The starting design is a 68-residue minibinder that lays its second and third helices across the β-strands of its target, an SRPBCC family protein from Actinomycetota.

Target: MAQILETVEIHAPAEQVWALVGDPGRIGEWVPALAGSTLHDDYRACTTQEGAKIVERILDHSDEEHYYIYEIASSPLPLRLYRSWLSVQGHGDHSHVSWEAEFEAESPDLEPELTAKFSEIYREGLETLRHRVEVAAAA

Starting design: SPDEELYERFRARLRAAYERYRANGYPEDLNAEVRRFFRESYFILLGRSRRLARRIFRFFAEIMYGNR

Computed backbone of the complex, before any changes:
């Protein structure tokens, strides 16, 4: 099973960061690889910039602990399992955001390429999140 | 309760894994082990008690992120 871990430091208190990242339906607003996202009950529907449709199920969402965890329910990607979570840890006026995943590809031979792809998506998303939150905090 | 006892066993296992990770200078393979034990514990607890699942998440976050 492959693993992904990406982190970013954001110069803002955890509550400000969580206001955006902690709303699962808004993920398309800060992840460059996504063209859009919506949330209906436990299910998040994402569309990639290439037009692919991904449906995700939110397994748990805690505003008190600043995390949510989800799995891919449907996607065109060659995955048997994909679970992921986002979390925010605050330290006064700074925060760390962690975006982690574990997955099993339909073939183990695909896992290095998929790991690199997801890691880049996560890294770029977290950097965009940082920028948006820090710009909003400065206003 | 049986769920509280399970939680305490998982917490102890997770702490022991973290202490090995720390004691060996934070190598990547032991980081992965801590995270694997956390995930196993979290999903088992989520099927029994959402409260205890959130509690083991909080403990994991405290040891991995909270004192830096």
């Amino acid at each position: 099973m492959a693993q992904i871990l990406e982190t970013v430091e954001i110069h803002a208190p955890a509550e400000q960061v969580w206001a955006l990242v902690g709303d699962p339906g808004r993920i398309g607003e800060w992840v460059p690889a996504l063209a859009g996202s919506t949330l209906h009950d436990d299910y998040r529907a994402c569309t990639t910039q290439e037009g692919a449709k991904i449906v995700e199920r939110i397994l748990d969402h805690s505003d008190e602990e600043h995390y949510y965890i989800y799995e891919i329910a449907s996607s065109p990607l060659p995955l048997r399992l994909y679970r992921s979570w986002l979390s925010v840890q605050g330290h006064g006026d700074h925060s760390h955001v962690s975006w982690e995943a574990e997955f099993e590809a339909e073939s183990p031979d695909l896992e290095p390429e998929l790991t690199a792809k997801f890691s880049e998506i996560y890294r770029e998303g977290l950097e965009t999140l940082r920028h948006r939150v820090e710009v909003a905090a400065a206003a | 309760s049986p769920d509280e006892e399970l939680y305490e066993r998982f917490r102890a296992r997770l702490r022991a894994a973290y202490e090995r990770y720390r004691a060996n200078g934070y190598p990547e393979d032991l980081n992965a082990e801590v995270r694997r034990f956390f995930r196993e514990s979290y999903f088992i607890l989520l099927g029994r008690s959402r409260r205890l699942a959130r509690r083991i998440f909080r403990f994991f976050a405290e040891i991995m992120y909270g004192n830096r």

From helix 2, the binder's R35 and R39 form salt bridges with the target's E100 and E102, while its Y42 and F43 rest near target I69. From helix 3, its R50 and R54 pair with target D60, and its R58 with target E65. All structures and effects on binding here are computed, not measured. Each step mutates the binder, starting from the best design so far.

Problem: Would R to H at position 58 make binding weaker or stronger?

Solution: Probably neither; the predictions are roughly equal, so R58 stays. Histidine replaces the salt bridge to target E65 with a hydrogen bond, and binder F43 and Y65 gain contacts. A full charge seems dispensable here.

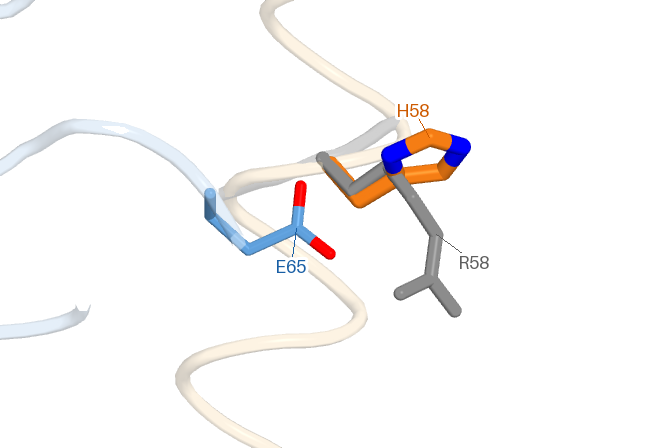
R to H at position 58 beside target E65, with the old side chain gray, the new one orange and target residues blue. Each close-up shows one of several predicted models, with close polar atoms joined by dashes; the description keeps to bonds found in a majority of the models.

Problem: Do N to E at position 31 and I to F at position 56 improve binding?

Solution: Yes, predicted binding goes up, and both mutations carry forward. Neither original residue has a lasting target contact. Afterwards, binder E31 only grazes target L5 and F56 still has no partner, so the contacts do not explain the gain.

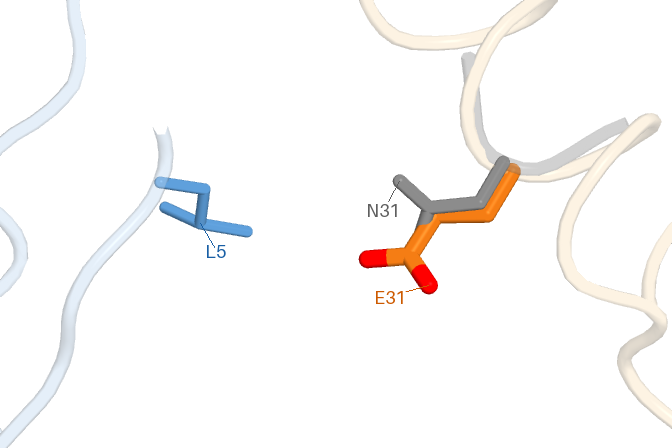
N to E at position 31, beside target L5.

Problem: Is binding lower or higher after R to I at position 35 and A to M at position 53?

Solution: Much lower, by prediction, and both are discarded. The variant cannot be placed reliably. Isoleucine cannot reproduce R35's salt bridge to target E100, and methionine may crowd the spot where A53 brushes target Y67. Either could be responsible.

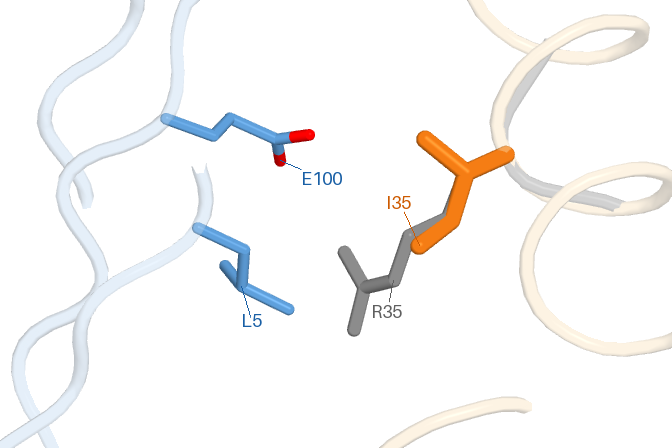
R to I at position 35, overlaid on the earlier pose, with target L5 and E100.

Problem: Judge R to M at position 50 with G to S at position 66: does binding drop?

Solution: Yes, it is predicted to drop sharply, so neither stays. No dependable pose emerges. Binder R50 bridges to target D60 and hydrogen-bonds to the target's L59 backbone, and a methionine side chain can do neither. Binder G66, in a loop, lacks steady contact, making position 50 the likelier, though unproven, cause.

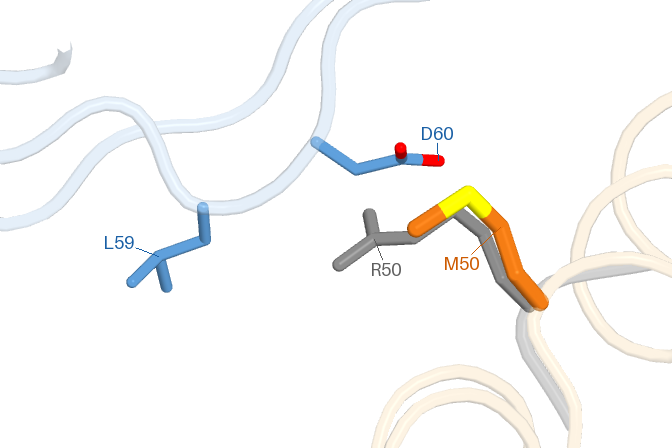
R to M at position 50, overlaid on the earlier pose, with target L59 and D60.

Problem: Is the variant with Y to L at position 42 worse than the best design so far?

Solution: Yes, its modelled binding is worse, and Y42 stays. The tyrosine hydrogen-bonds to target D60 and Y67 and lies against target Y67 and I69. Leucine retains only I69, while binder R39 loses its bonds to target Q3 and E100. The ring and hydroxyl may therefore steady neighbouring contacts too.

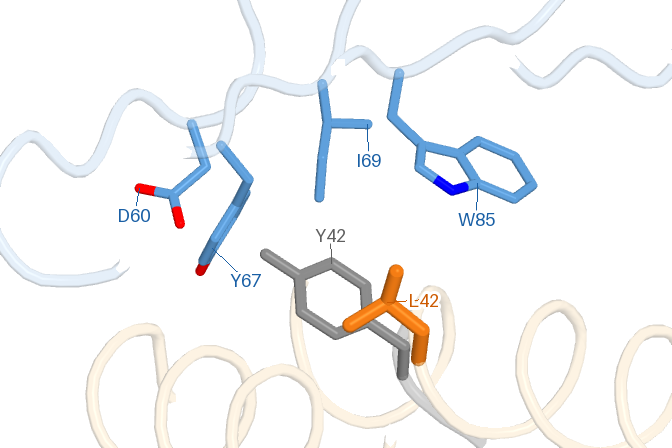
Y to L at position 42, among target D60, Y67, I69 and W85.

Problem: Should we prioritize R to E at position 35 with L to R at position 46?

Solution: No, set it aside; predicted binding falls steeply. The pose becomes uncertain. Glutamate would face a like charge at target E100, R35's former partner. Arginine might suit target D60, which binder L46 touches, but binder R50 and R54 already engage it. Repulsion and crowding are both plausible.

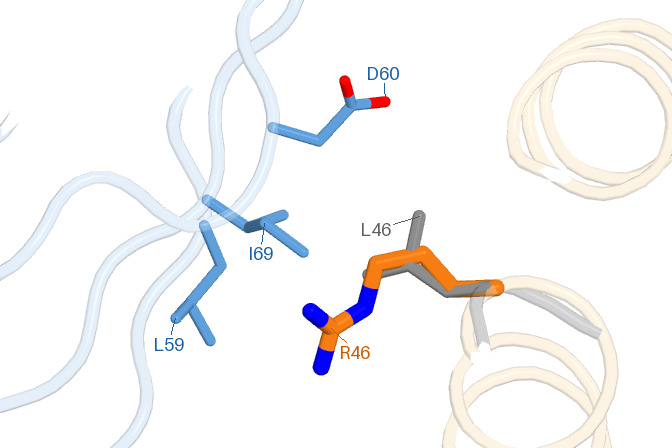
L to R at position 46, overlaid on the earlier pose, with target L59, D60 and I69.

Problem: Would F to L at position 43 make binding weaker or stronger?

Solution: Stronger, the prediction says, and L43 is adopted. Phenylalanine touches target L59, I69, R83 and W85; leucine keeps R83 and W85, while binder R35 settles against target E100. A smaller side chain may let the helix sit better despite touching less.

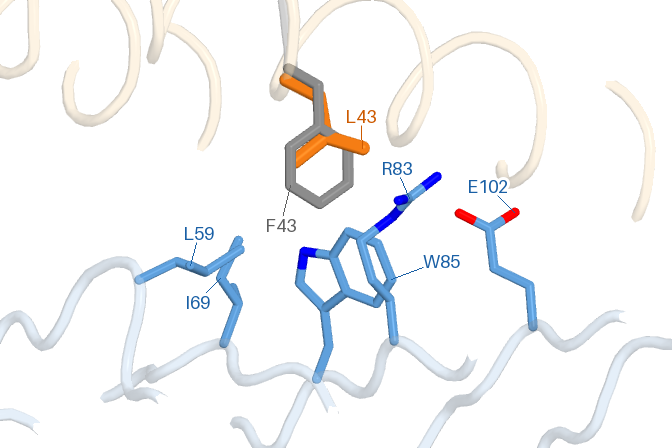
F to L at position 43, among target L59, I69, R83, W85 and E102.

Problem: Do R to Y at position 35 and R to H at position 68 improve binding?

Solution: No, computed binding is worse, and both are dropped. Tyrosine still rests on target L5 and E100 but loses the salt bridge. Binder position 68, previously free, skims target H91 and H96. The lost charge probably outweighs new contacts from binder R39 and Y65.

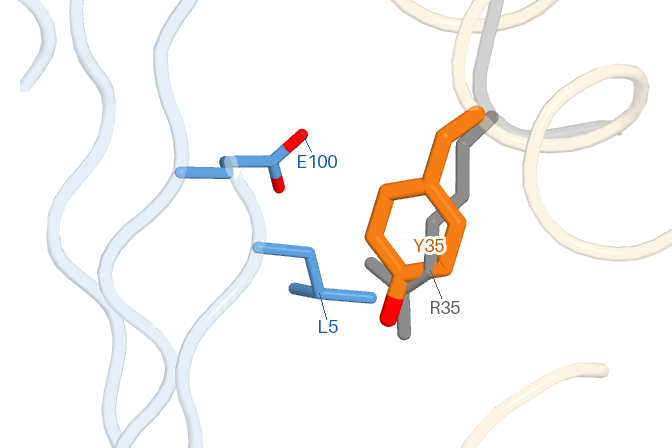
R to Y at position 35, beside target L5 and E100.

Problem: Is binding lower or higher after R to M at position 39 and Y to D at position 42?

Solution: Far lower in the prediction, so neither is kept. There is no trustworthy pose. Methionine cannot make R39's salt bridges to target E100 and E102, and aspartate removes Y42's ring while bringing negative charge near target D60. Both may hurt.

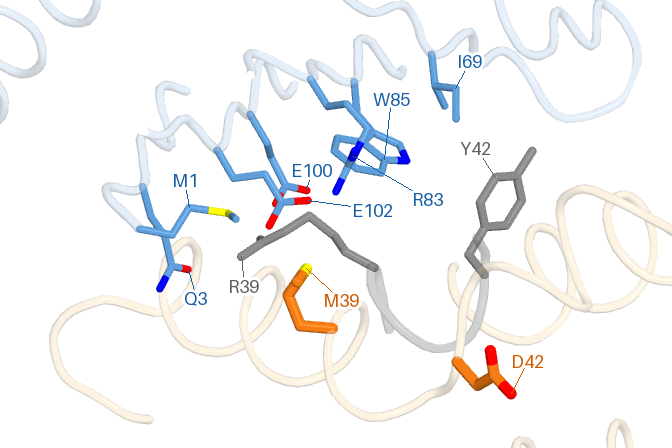
R to M at position 39 and Y to D at position 42, overlaid on the earlier pose, with target Q3, I69, W85, E100 and E102.

Problem: Judge R to N at position 35 with Y to I at position 65: does binding drop?

Solution: Yes, a large drop is predicted, and the pair is rejected. Isoleucine meets target Q89 as tyrosine does, but the short asparagine loses R35's hold on target L5 and E100. That points to position 35 without isolating it.

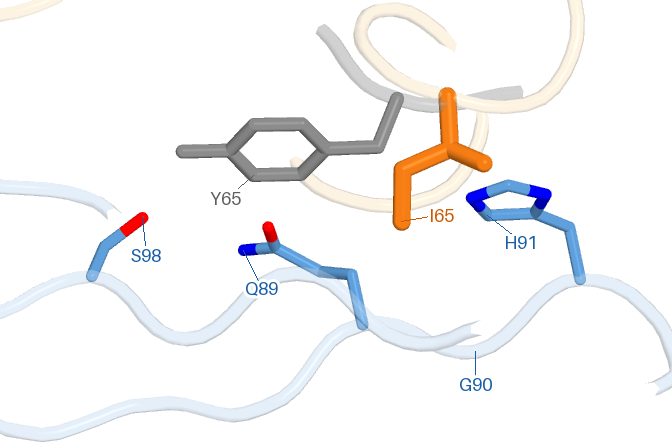
Y to I at position 65, among target Q89, G90, H91 and S98.

Problem: Is Y to L at position 42 with N to L at position 67 worse than the best design so far?

Solution: Yes, it is expected to bind far worse, so neither carries forward. Binder L42 again keeps only target I69. Binder L67 reaches target Q89 and H91, where asparagine has no steady contact, but this apparently cannot replace the tyrosine's interactions.

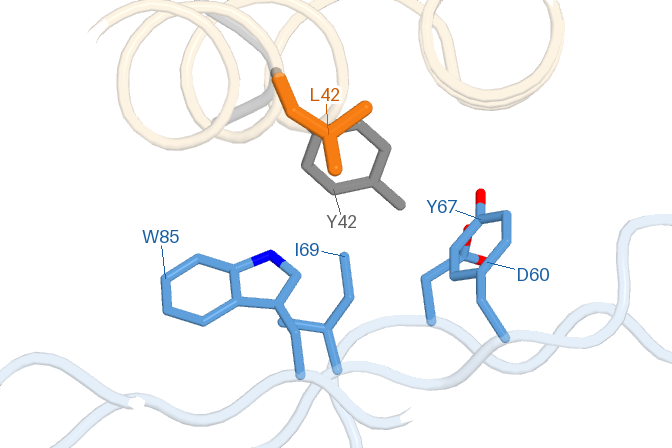
Y to L at position 42, with target D60, Y67, I69 and W85.

Problem: Should we prioritize R to K at position 54 with R to F at position 68?

Solution: There is no particular reason; predicted binding is about the same, and the design stays unchanged. Lysine keeps the salt bridge to target D60 and the hydrogen bond to the target's H61 backbone, losing contact with S62. Binder position 68 remains free, and binder Y65 gains a hydrogen bond to target S98. Either positive side chain seems adequate at 54.

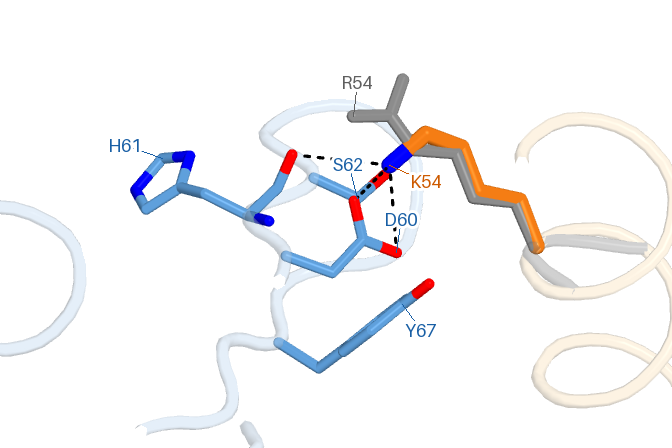
R to K at position 54, among target D60, H61, S62 and Y67.

Problem: Would R to Y at position 39 with Y to T at position 65 bind more weakly or more strongly?

Solution: More weakly, as modelled, and both are discarded. Binder Y39 still contacts target W85 and hydrogen-bonds to E100, but arginine's salt bridges and its bond to target Q3 vanish. Binder T65 only brushes target Q89 and H91, whereas Y65 rests against Q89. Either loss could matter.

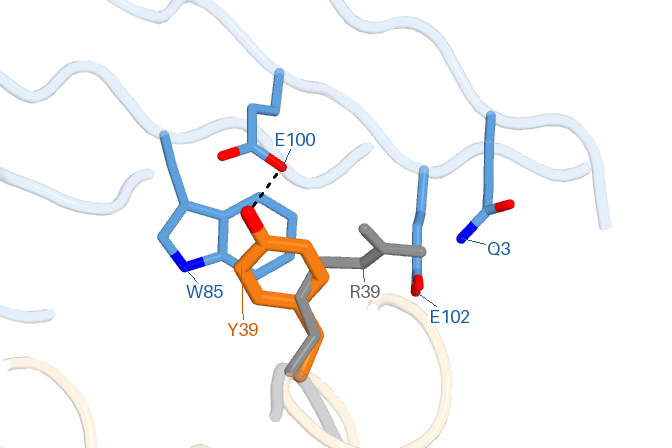
R to Y at position 39, among target Q3, W85, E100 and E102.

Problem: Do L to Y at position 43 and N to T at position 67 improve binding?

Solution: No, predicted binding worsens, so neither stays. Tyrosine keeps leucine's contacts with target R83 and W85, adding I69 and a hydrogen bond to W85. Threonine gives the previously free binder position 67 a hydrogen bond to target Q89. These gains do not explain the decline, though the F43 result also suggests that a ring fits position 43 less well.

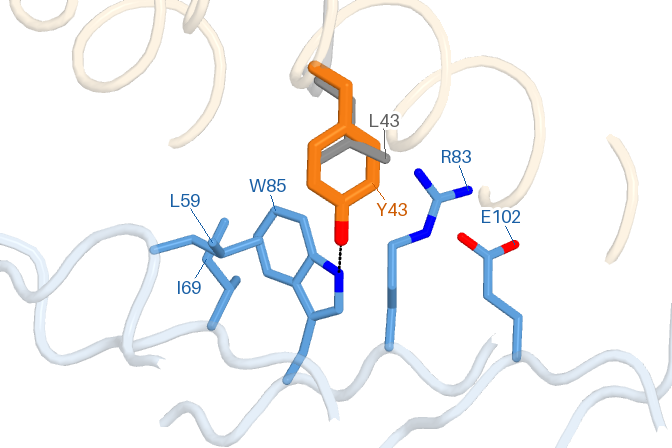
L to Y at position 43, among target L59, I69, R83, W85 and E102.

Problem: Is binding lower or higher after L to T at position 46 and F to R at position 57?

Solution: It is computed to be much lower, and both are rejected. The binder's placement is unresolved. Its L46 covers target L59 and D60, and its F57 covers target E65, Y67 and S87. Polar replacements plausibly spoil this packing at either site or both.

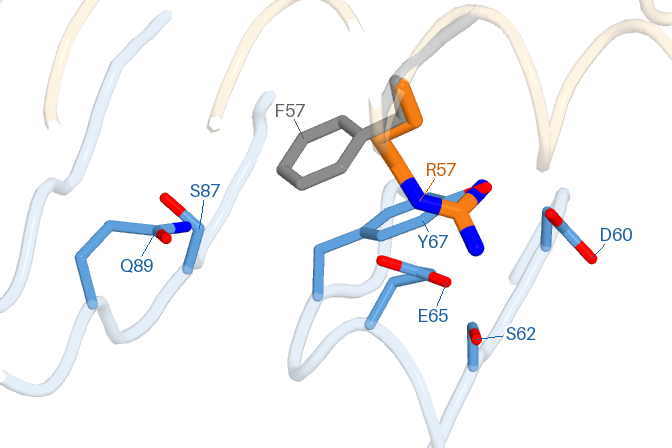
F to R at position 57, overlaid on the earlier pose, near target E65, Y67 and S87.

Problem: Judge R to Y at both positions 36 and 58: does binding drop?

Solution: Yes, predicted binding drops heavily, and both arginines stay. No convincing pose is found. Binder R36 only grazes target Q3, and R58's salt bridge to target E65 is dispensable with histidine, so the old contacts explain little. Tyrosine's bulk or the combined loss of charge may be responsible.

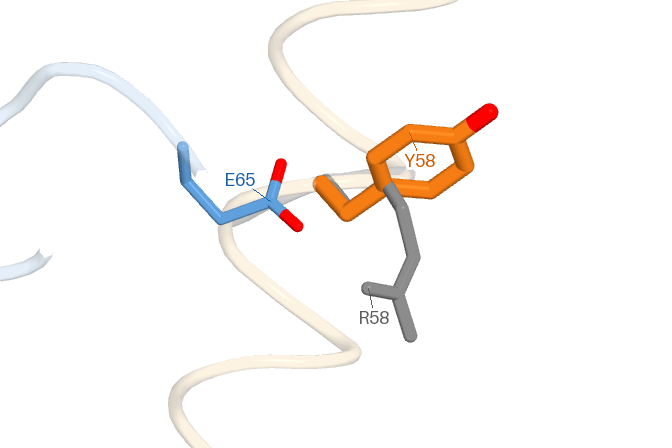
R to Y at position 58, overlaid on the earlier pose, beside target E65.

Problem: Is F to A at position 38 with I to E at position 44 worse than the best design so far?

Solution: No, it is predicted to bind better, and both are kept. Alanine gives up F38's faint contact with target W85, and position 44 has no steady contact before or after. Binder Y65 gains a hydrogen bond to target S98, but that also appears in variants that do not improve, so the cause remains unclear.

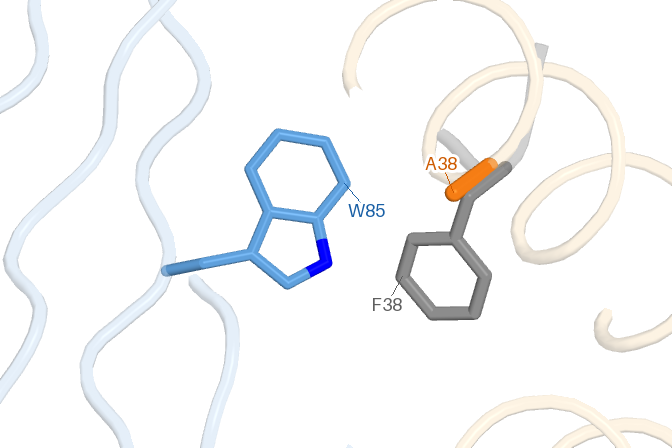
F to A at position 38, beside target W85.

This step yields the best design overall, predicted to bind far better than the start. It carries N to E at position 31, F to A at 38, F to L at 43, I to E at 44 and I to F at 56.

Final design: SPDEELYERFRARLRAAYERYRANGYPEDLEAEVRRFARESYLELLGRSRRLARRFFRFFAEIMYGNR

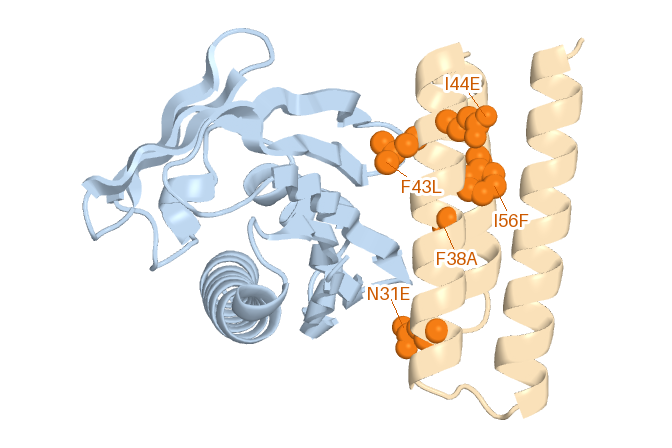
The final complex, with the target pale blue, the binder pale orange and side chains that differ from the start as orange spheres.

The predictions favor a binder that meets this target's acidic residues with positive charge: arginines at 35 and 39 for target E100 and E102, and arginine at 50 with arginine or lysine at 54 for target D60. Opposite target E65, position 58 accepts arginine or histidine. Among these charges, they favor tyrosine at 42 for packing and hydrogen bonding, and leucine over an aromatic ring at 43. Binder L46, F57 and Y65 complete the packing, although their replacements, like most here, are tested only in pairs.

The predictions argue against neutral or acidic replacements for the arginines at 35, 39 and 50, against losing the tyrosine at 42, and against polar residues at 46 and 57 together. Extra contacts from the binder's tail do not appear to compensate for disturbing this core.